A tryptophan, exposed on a β-strand beside a phenylalanine, is the landmark of this site on a gp53-like domain-containing protein from Yersinia pestis. The surface is mostly strands, hydrophobic at one end and more polar at the other, and a 73-residue minibinder lies across it. All structures and binding effects described here are predicted by computation, not measured in a laboratory.

Target sequence: MTSADTGSLPSGGTAVAAAKLATPRAIGGTNFDGTGNITPALCTSASKLQTARTIAGVAFDGQSNIAIPAGNVGAYTKAEVDSRIAARGAKNTASKAARGWWKCGDTGVIFQWGTVGRGNDLPVTFPIAFPAACISVQISQNSSQYGSSSTSNISASGKNRTGFVSHIYTNEVGADWLAVGY

Starting binder: DDDDDDDDDDEEYRELYEFVKQYMKDQGYENVDPDMIFFFTMYAMMASRSRGMNIEQQKQMLKNMIDEIFGKN

Predicted complex (target, then binder):
């Protein structure tokens, strides 16, 4: 009598199906015996990527650290940023003095200042000449006595690129002035 | 009374400073140098004290000067 006569599986034959494994086996840390579906545990780590990928043009498979050059992400290096900052220079310039000036580098506007002593018809020369024009000069009393005593006693006239004329009557002690131009 | 005078000067400075800043922006100078705004403001305050200008006269003087310097005459 053969197994074919009875419809039994031959010795050493391959079974069509099994209802259960004789001994459960772990799959991803979860026992499986074939009697039910399982959900294996999540993989907690990998030693490397099966296929390396690029990160900003640098190959990475997880086995070692990588360095990403700044240029690969369209950035300047620290040295390039520092060099660009240093190359800008100061846009504004000044002479910081009692007779001094300040120049806006972007616009060319210049403010100048100084003092003038007592006297009528005193020429005042600016610390530097205005390249194009002096627009206005203000002059104010630098007396220790404050009040409305004499706006008509202190004036400036004849402004040009290089200076103006100060008018300070004998009973005044002097004035500070501020000029603007370009 | 001295406190009131100090407050008035502080208010005048702030009002003129903001006026210069805004007027320069309106004329197309969006990144106006704060030092230049300061100098224009101080010029106007000095003119107020030496010429007796009120704040509207100071503002008109500032507009005229800025327009002349930057070619809006």
């Amino acid at each position: 009598m053969t197994s074919a006569d009875t419809g039994s599986l031959p010795s050493g034959g391959t079974a069509v199906a099994a209802a259960k494994l004789a001994t459960p086996r772990a799959i991803g840390g979860t026992n499986f015996d074939g009697t039910g579906n399982i959900t294996p545990a999540l993989c907690t780590s990998a030693s490397k990527l099966q296929t390396a990928r690029t990160i900003a043009g640098v190959a990475f498979d997880g086995q070692s650290n990588i360095a990403i050059p700044a240029g690969n992400v369209g950035a300047y290096t620290k040295a390039e940023v520092d060099s660009r900052i240093a190359a800008r220079g100061a846009k504004n310039t000044a002479s910081k003095a009692a007779r001094g000036w300040w120049k806006c580098g972007d616009t060319g506007v210049i403010f100048q200042w100084g003092t003038v002593g007592r006297g009528n018809d005193l020429p005042v020369t600016f610390p530097i000449a205005f390249p194009a024009a002096c627009i206005s000069v203000q002059i104010s009393q630098n007396s220790s006595q404050y009040g409305s005593s004499s706006t008509s006693n202190i004036s400036a006239s004849g402004k040009n690129r290089t200076g103006f004329v100060s008018h300070i009557y004998t009973n005044e002690v002097g004035a500070d002035w501020l000029a603007v131009g370009y | 009374d001295d406190d009131d005078d100090d407050d008035d000067d502080d208010e005048e400075y702030r009002e003129l400073y903001e006026f210069v800043k805004q007027y320069m922006k309106d004329q197309g100078y969006e990144n106006v140098d704060p030092d230049m705004i300061f100098f224009f403001t101080m010029y106007a305050m000095m003119a107020s004290r030496s010429r007796g200008m009120n704040i509207e006269q100071q503002k008109q003087m500032l507009k005229n000067m800025i327009d002349e310097i930057f070619g809006k005459n």

The binder meets the target through its second and third helices and the loop residue Asp33. Each candidate is compared with the parent sequence, the best design up to that point.

## Candidate 1: positions 35 and 36

Changing the binder's Asp35 to Gly and Met36 to Leu puts this candidate ahead in the prediction. Both sit in helix 2. Asp35 rests against the target's Trp102, which glycine only grazes. Leu36 keeps methionine's contacts with Trp102 and Val109 and also reaches Cys104 and Thr107. A branched, less flexible side chain plausibly fits this patch better, though the substitutions are not separated here. Both enter the parent sequence.

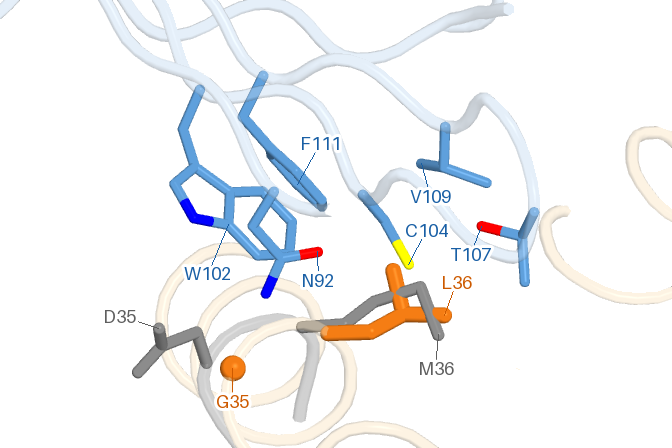
Asp35 to Gly and Met36 to Leu near the target's Trp102, Cys104, Thr107 and Val109, with old side chains gray, new ones orange and target residues blue. Dashes in these pictures mark polar contacts in a single prediction; the text goes by what most predictions agree on, which may be fewer bonds.

## Candidate 2: positions 46 and 51

With Met46 to His and Arg51 to Gln, both in helix 2, the prediction is about level. His46 retains methionine's packing against the target's Gln138, Ile139 and Leu178 and adds a hydrogen bond to Ser140. The shorter Gln51 gives up arginine's hydrogen bond to Gln138. Gain and loss may cancel, and the parent sequence stands.

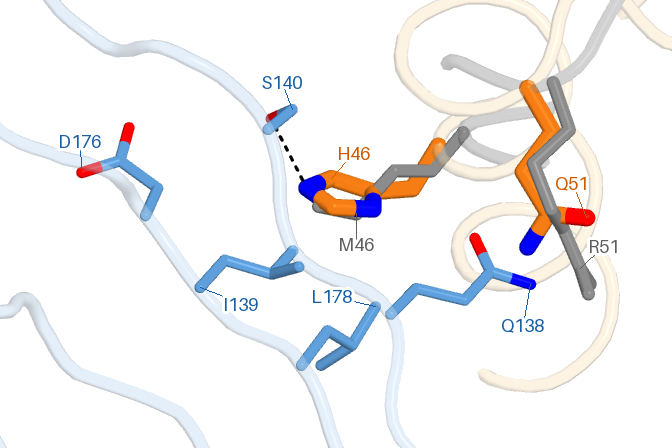
Met46 to His and Arg51 to Gln beside the target's Gln138, Ile139, Ser140 and Leu178.

## Candidate 3: positions 47 and 65

Ala47 to Arg with Met65 to Val comes out behind in the prediction. Arg47 still lies against the target's Gln138 and hydrogen-bonds to Ser136, but the binder's Arg51 loses its bond to Gln138, perhaps crowded by a second arginine one turn away. In helix 3, position 65 trades the target's Val180 for Ile135. Either change could be responsible, and neither is kept.

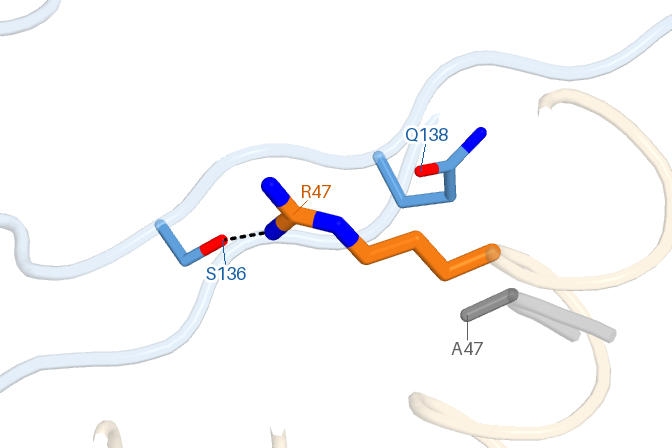
Ala47 to Arg beside the target's Ser136 and Gln138.

## Candidate 4: positions 43 and 47

Tyr43 to Arg and Ala47 to Val leave the candidate far behind in the prediction, with no reliable placement on the target. In the parent sequence, Tyr43 projects from helix 2 onto the target's Phe111, Ser136, Gln138, Leu178 and Val180, and hydrogen-bonds to Ser136 and the Val137 backbone. A flexible, charged arginine probably cannot replace that ring, although valine may also be too bulky against Gln138. Both are dropped.

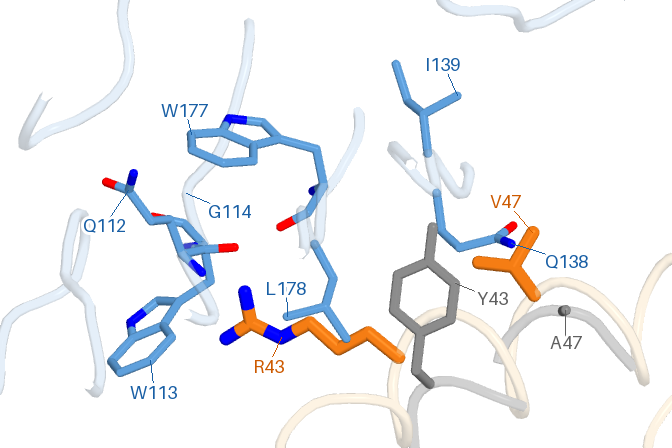
Tyr43 to Arg and Ala47 to Val, laid onto the parent's pose near the target's Trp113, Gln138, Ile139 and Leu178.

## Candidate 5: positions 43 and 69

Pairing Tyr43 to Asp with Ile69 to Val also comes out far behind, and the predicted binding mode is uncertain. Aspartate would put a short, charged group on the largely hydrophobic floor that tyrosine covers. Valine would shorten a helix 3 side chain that meets the target's Ile135 and Tyr182. Losing tyrosine seems the likelier cause, but it is not isolated. The parent sequence is unchanged.

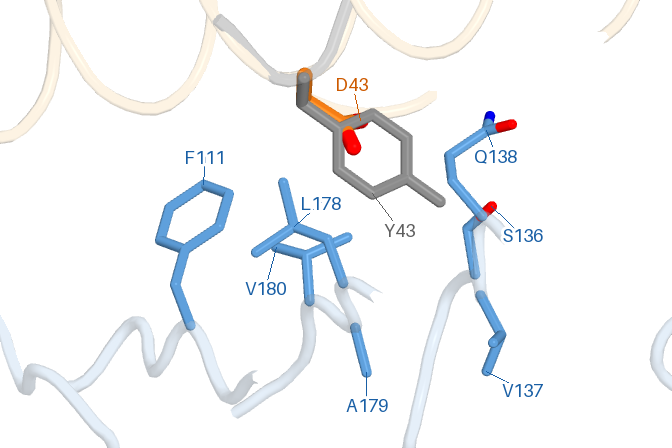
Tyr43 to Asp, laid onto the parent's pose among the target's Phe111, Ser136, Val137, Leu178 and Val180.

## Candidate 6: positions 40 and 69

Phe40 to Tyr together with Ile69 to Leu falls far behind in the prediction, again without a dependable docking arrangement. The parent's Phe40, in helix 2, lies against the target's Phe111, and Ile69 against Ile135 and Tyr182. Both substitutions look conservative, one adding a hydroxyl and the other moving a branch, so this pair alone cannot show which matters. Neither is retained.

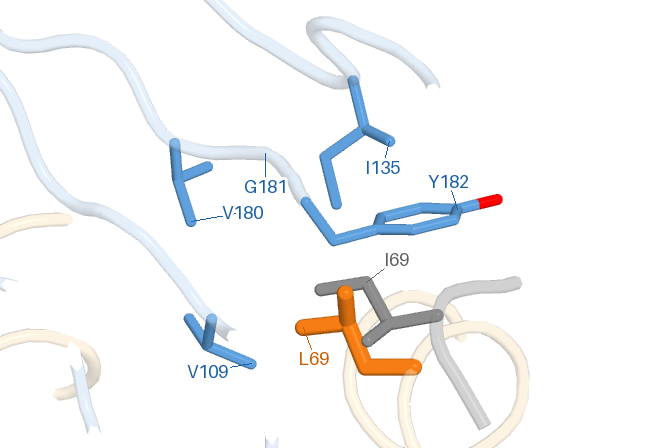
Ile69 to Leu near the target's Val109, Ile135, Val180 and Tyr182.

## Candidate 7: position 40

On its own, Phe40 to Tyr comes out far behind in the prediction. The ring still meets the target's Phe111, so the contacts do not explain the drop. One possibility is that the hydroxyl is buried without a hydrogen-bond partner. This substitution could account for the previous result, leaving Leu69 unjudged. Phe40 stays.

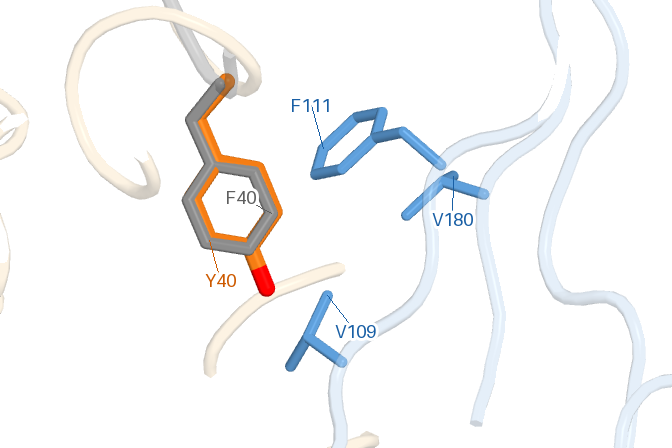
Phe40 to Tyr beside the target's Val109, Phe111 and Val180.

## Candidate 8: positions 35 and 39

The prediction puts Gly35 to Glu with Phe39 to Leu behind the parent sequence. Glu35 gains packing on the target's Trp102 and a hydrogen bond to Asn92. Leu39 keeps Trp102 and Phe111 but loses Trp113. Elsewhere, the binder's Leu36 leaves Cys104, Met46 leaves Ile139 and Arg51 loses its bond to Gln138, suggesting that helix 2 sits a little differently. The pair is discarded.

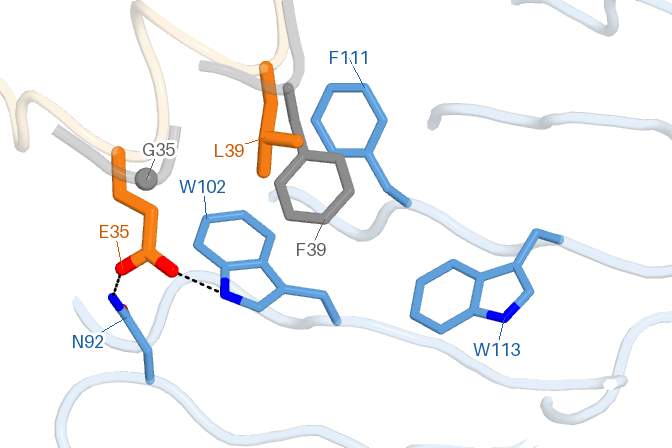
Gly35 to Glu and Phe39 to Leu near the target's Asn92, Trp102, Phe111 and Trp113.

## Candidate 9: positions 40 and 69

Phe40 to Asp plus Ile69 to Phe comes out far behind, and the prediction offers no trustworthy placement. Aspartate would replace the ring against the target's Phe111 with a charge, while phenylalanine would add bulk near Ile135 and Tyr182. Either might disrupt hydrophobic packing, and neither goes forward.

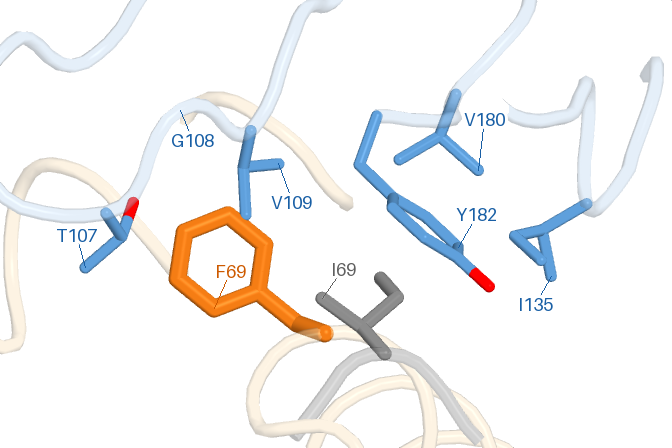
Ile69 to Phe, laid onto the parent's pose near the target's Val109, Ile135, Val180 and Tyr182.

## Candidate 10: positions 51 and 65

Substituting Arg51 to His and Met65 to Tyr leaves the design behind in the prediction. His51 preserves the hydrogen bond to the target's Gln138. Tyr65 moves off Val180 onto Ile135 and Ser136, hydrogen-bonding to the serine, and the binder's Ser50 gains a bond to the Ile139 backbone. These contacts look favorable and do not account for the result. The parent sequence holds.

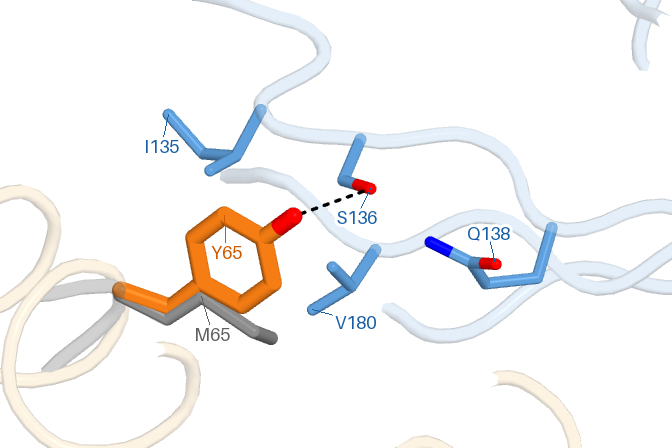
Met65 to Tyr among the target's Ile135, Ser136, Gln138 and Val180.

## Candidate 11: positions 39 and 49

Phe39 to Glu with Arg49 to Gln comes out ahead in the prediction. Glu39 still meets the target's Trp102 and Phe111, presumably through its methylene groups, but loses Trp113. In the same helix, Arg49 has no persistent target contact, and Gln49 only brushes Ser140. The backbones of the binder's Tyr43 and Ala47 now hydrogen-bond to Gln138 as Arg51 lets go of it, and Tyr43 also reaches Ala179. A better-seated helix may be the explanation, though neither substitution can take the credit alone. Both join the parent sequence.

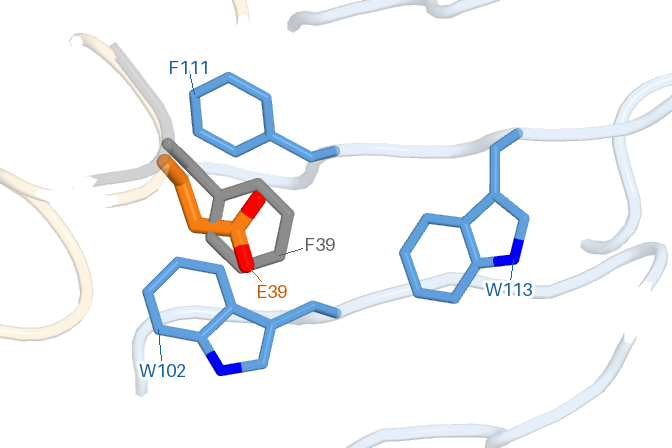
Phe39 to Glu beside the target's Trp102, Phe111 and Trp113.

## Candidate 12: position 51

Arg51 to Trp lands far behind in the prediction. In the current parent sequence, the arginine lies along the target's Gln138 and hydrogen-bonds to Ser136 and the Val137 backbone. Tryptophan keeps the packing but makes neither bond, and the binder's Leu36 loses Thr107. Since glutamine was tolerated here alongside His46, the bulky indole may matter as much as the missing bonds. Arg51 remains.

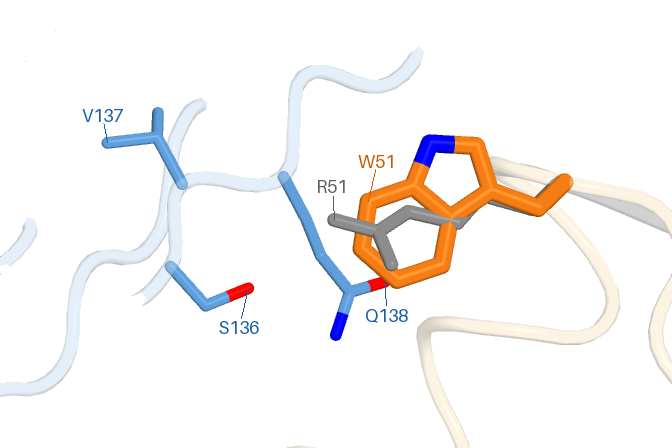
Arg51 to Trp beside the target's Ser136, Val137 and Gln138.

## Candidate 13: position 70

With Phe70 to Gly, the candidate comes out behind in the prediction. The phenylalanine in helix 3 covers the target's Thr107 and Val109, whereas glycine makes no lasting contact. Lost hydrophobic packing is the likely cost, perhaps along with a floppier helix. Phe70 is kept.

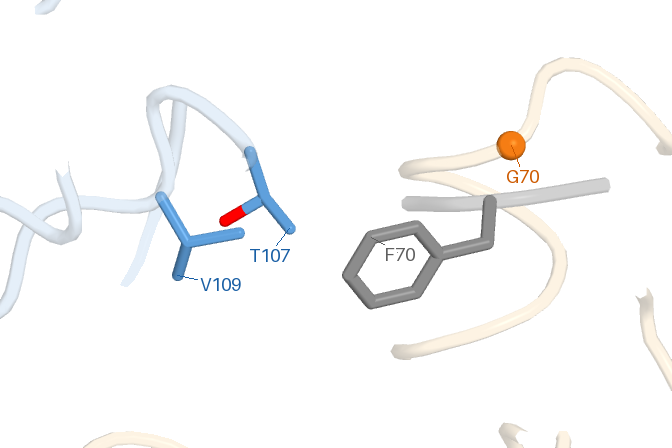
Phe70 to Gly beside the target's Thr107 and Val109.

## Candidate 14: position 35

Gly35 to Asp, a return to the starting residue, comes out ahead in the prediction. Aspartate restores the packing on the target's Trp102 that glycine scarcely provides, and may also steady the start of helix 2. The binder's Arg51 stops packing against Gln138. The result suggests that Leu36 drove the first candidate's gain, although the surrounding sequence has since changed. Asp35 is carried forward.

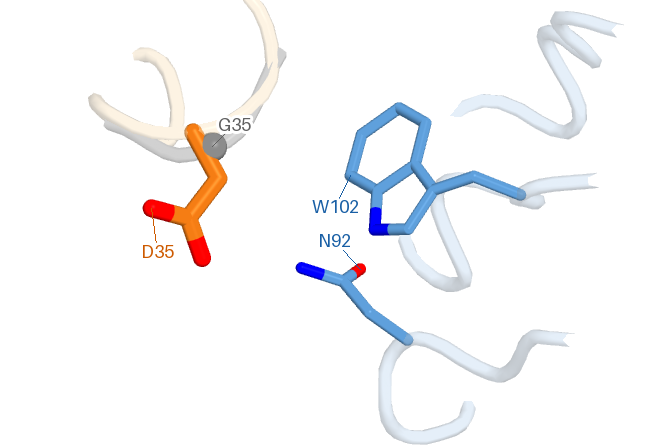
Gly35 to Asp near the target's Asn92 and Trp102.

## Candidate 15: positions 40 and 49

Phe40 to Ile and Gln49 to Glu put the design far behind in the prediction, with no convincing position on the target. Isoleucine is hydrophobic but lacks the flat ring that meets the target's Phe111. Glutamate adds a charge where Gln49 merely skims Thr151. The earlier variants point toward position 40, without clearing the glutamate. Neither is adopted.

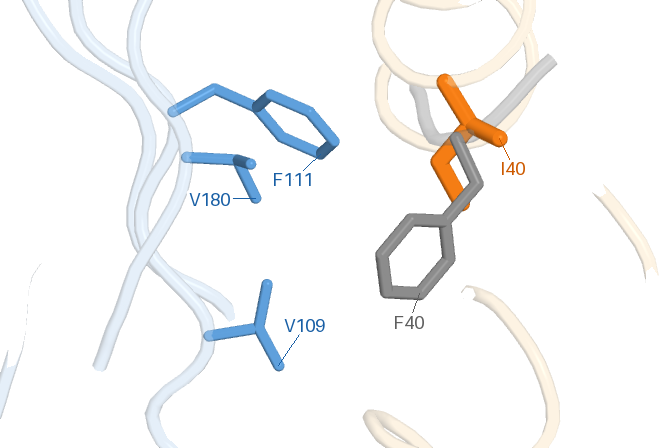
Phe40 to Ile near the target's Val109, Phe111 and Val180.

## What the predictions favor

The best design overall is candidate 14, which differs from the start by Met36 to Leu, Phe39 to Glu and Arg49 to Gln. It comes out far ahead of the starting binder in the prediction, with a confidently modelled interface.

Final binder: DDDDDDDDDDEEYRELYEFVKQYMKDQGYENVDPDLIFEFTMYAMMASQSRGMNIEQQKQMLKNMIDEIFGKN

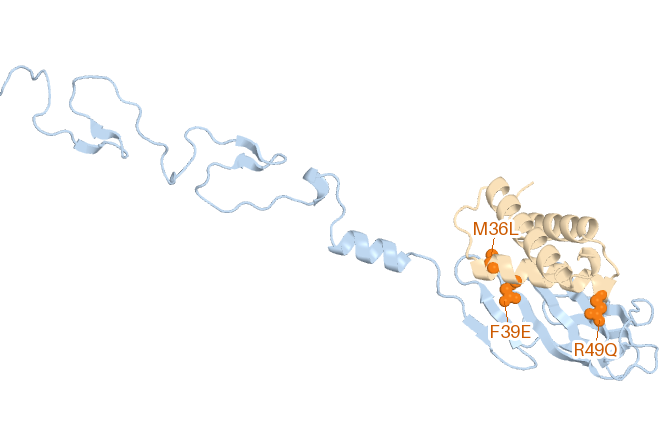
The final complex, with the target pale blue, the binder pale orange and side chains that differ from the start as orange spheres.

The predictions favor a helix laid across the target's strands, with Phe40 against the target's Phe111 and Tyr43 combining ring packing with hydrogen bonds to Ser136 and Val137. Every candidate altering either binder residue falls far behind, though only Phe40 to Tyr is tested alone.

Around the target's Trp102 and Val109, they favor leucine at binder position 36, aspartate over glycine at 35 and a large hydrophobic side chain at 70. Position 39 need not be aromatic, at least with Gln49 present. Met65 and Ile69 cover the target's Ile135, but their replacements are only tested in pairs, so their requirements remain uncertain. Along Ser136 to Gln138, the favored arrangement has a small Ala47 with hydrogen-bonding Ser50 and Arg51.

The changes to avoid, on these predictions, are even an added hydroxyl at position 40, a bulky indole at 51, glycine at 70 and probably a charge at 43.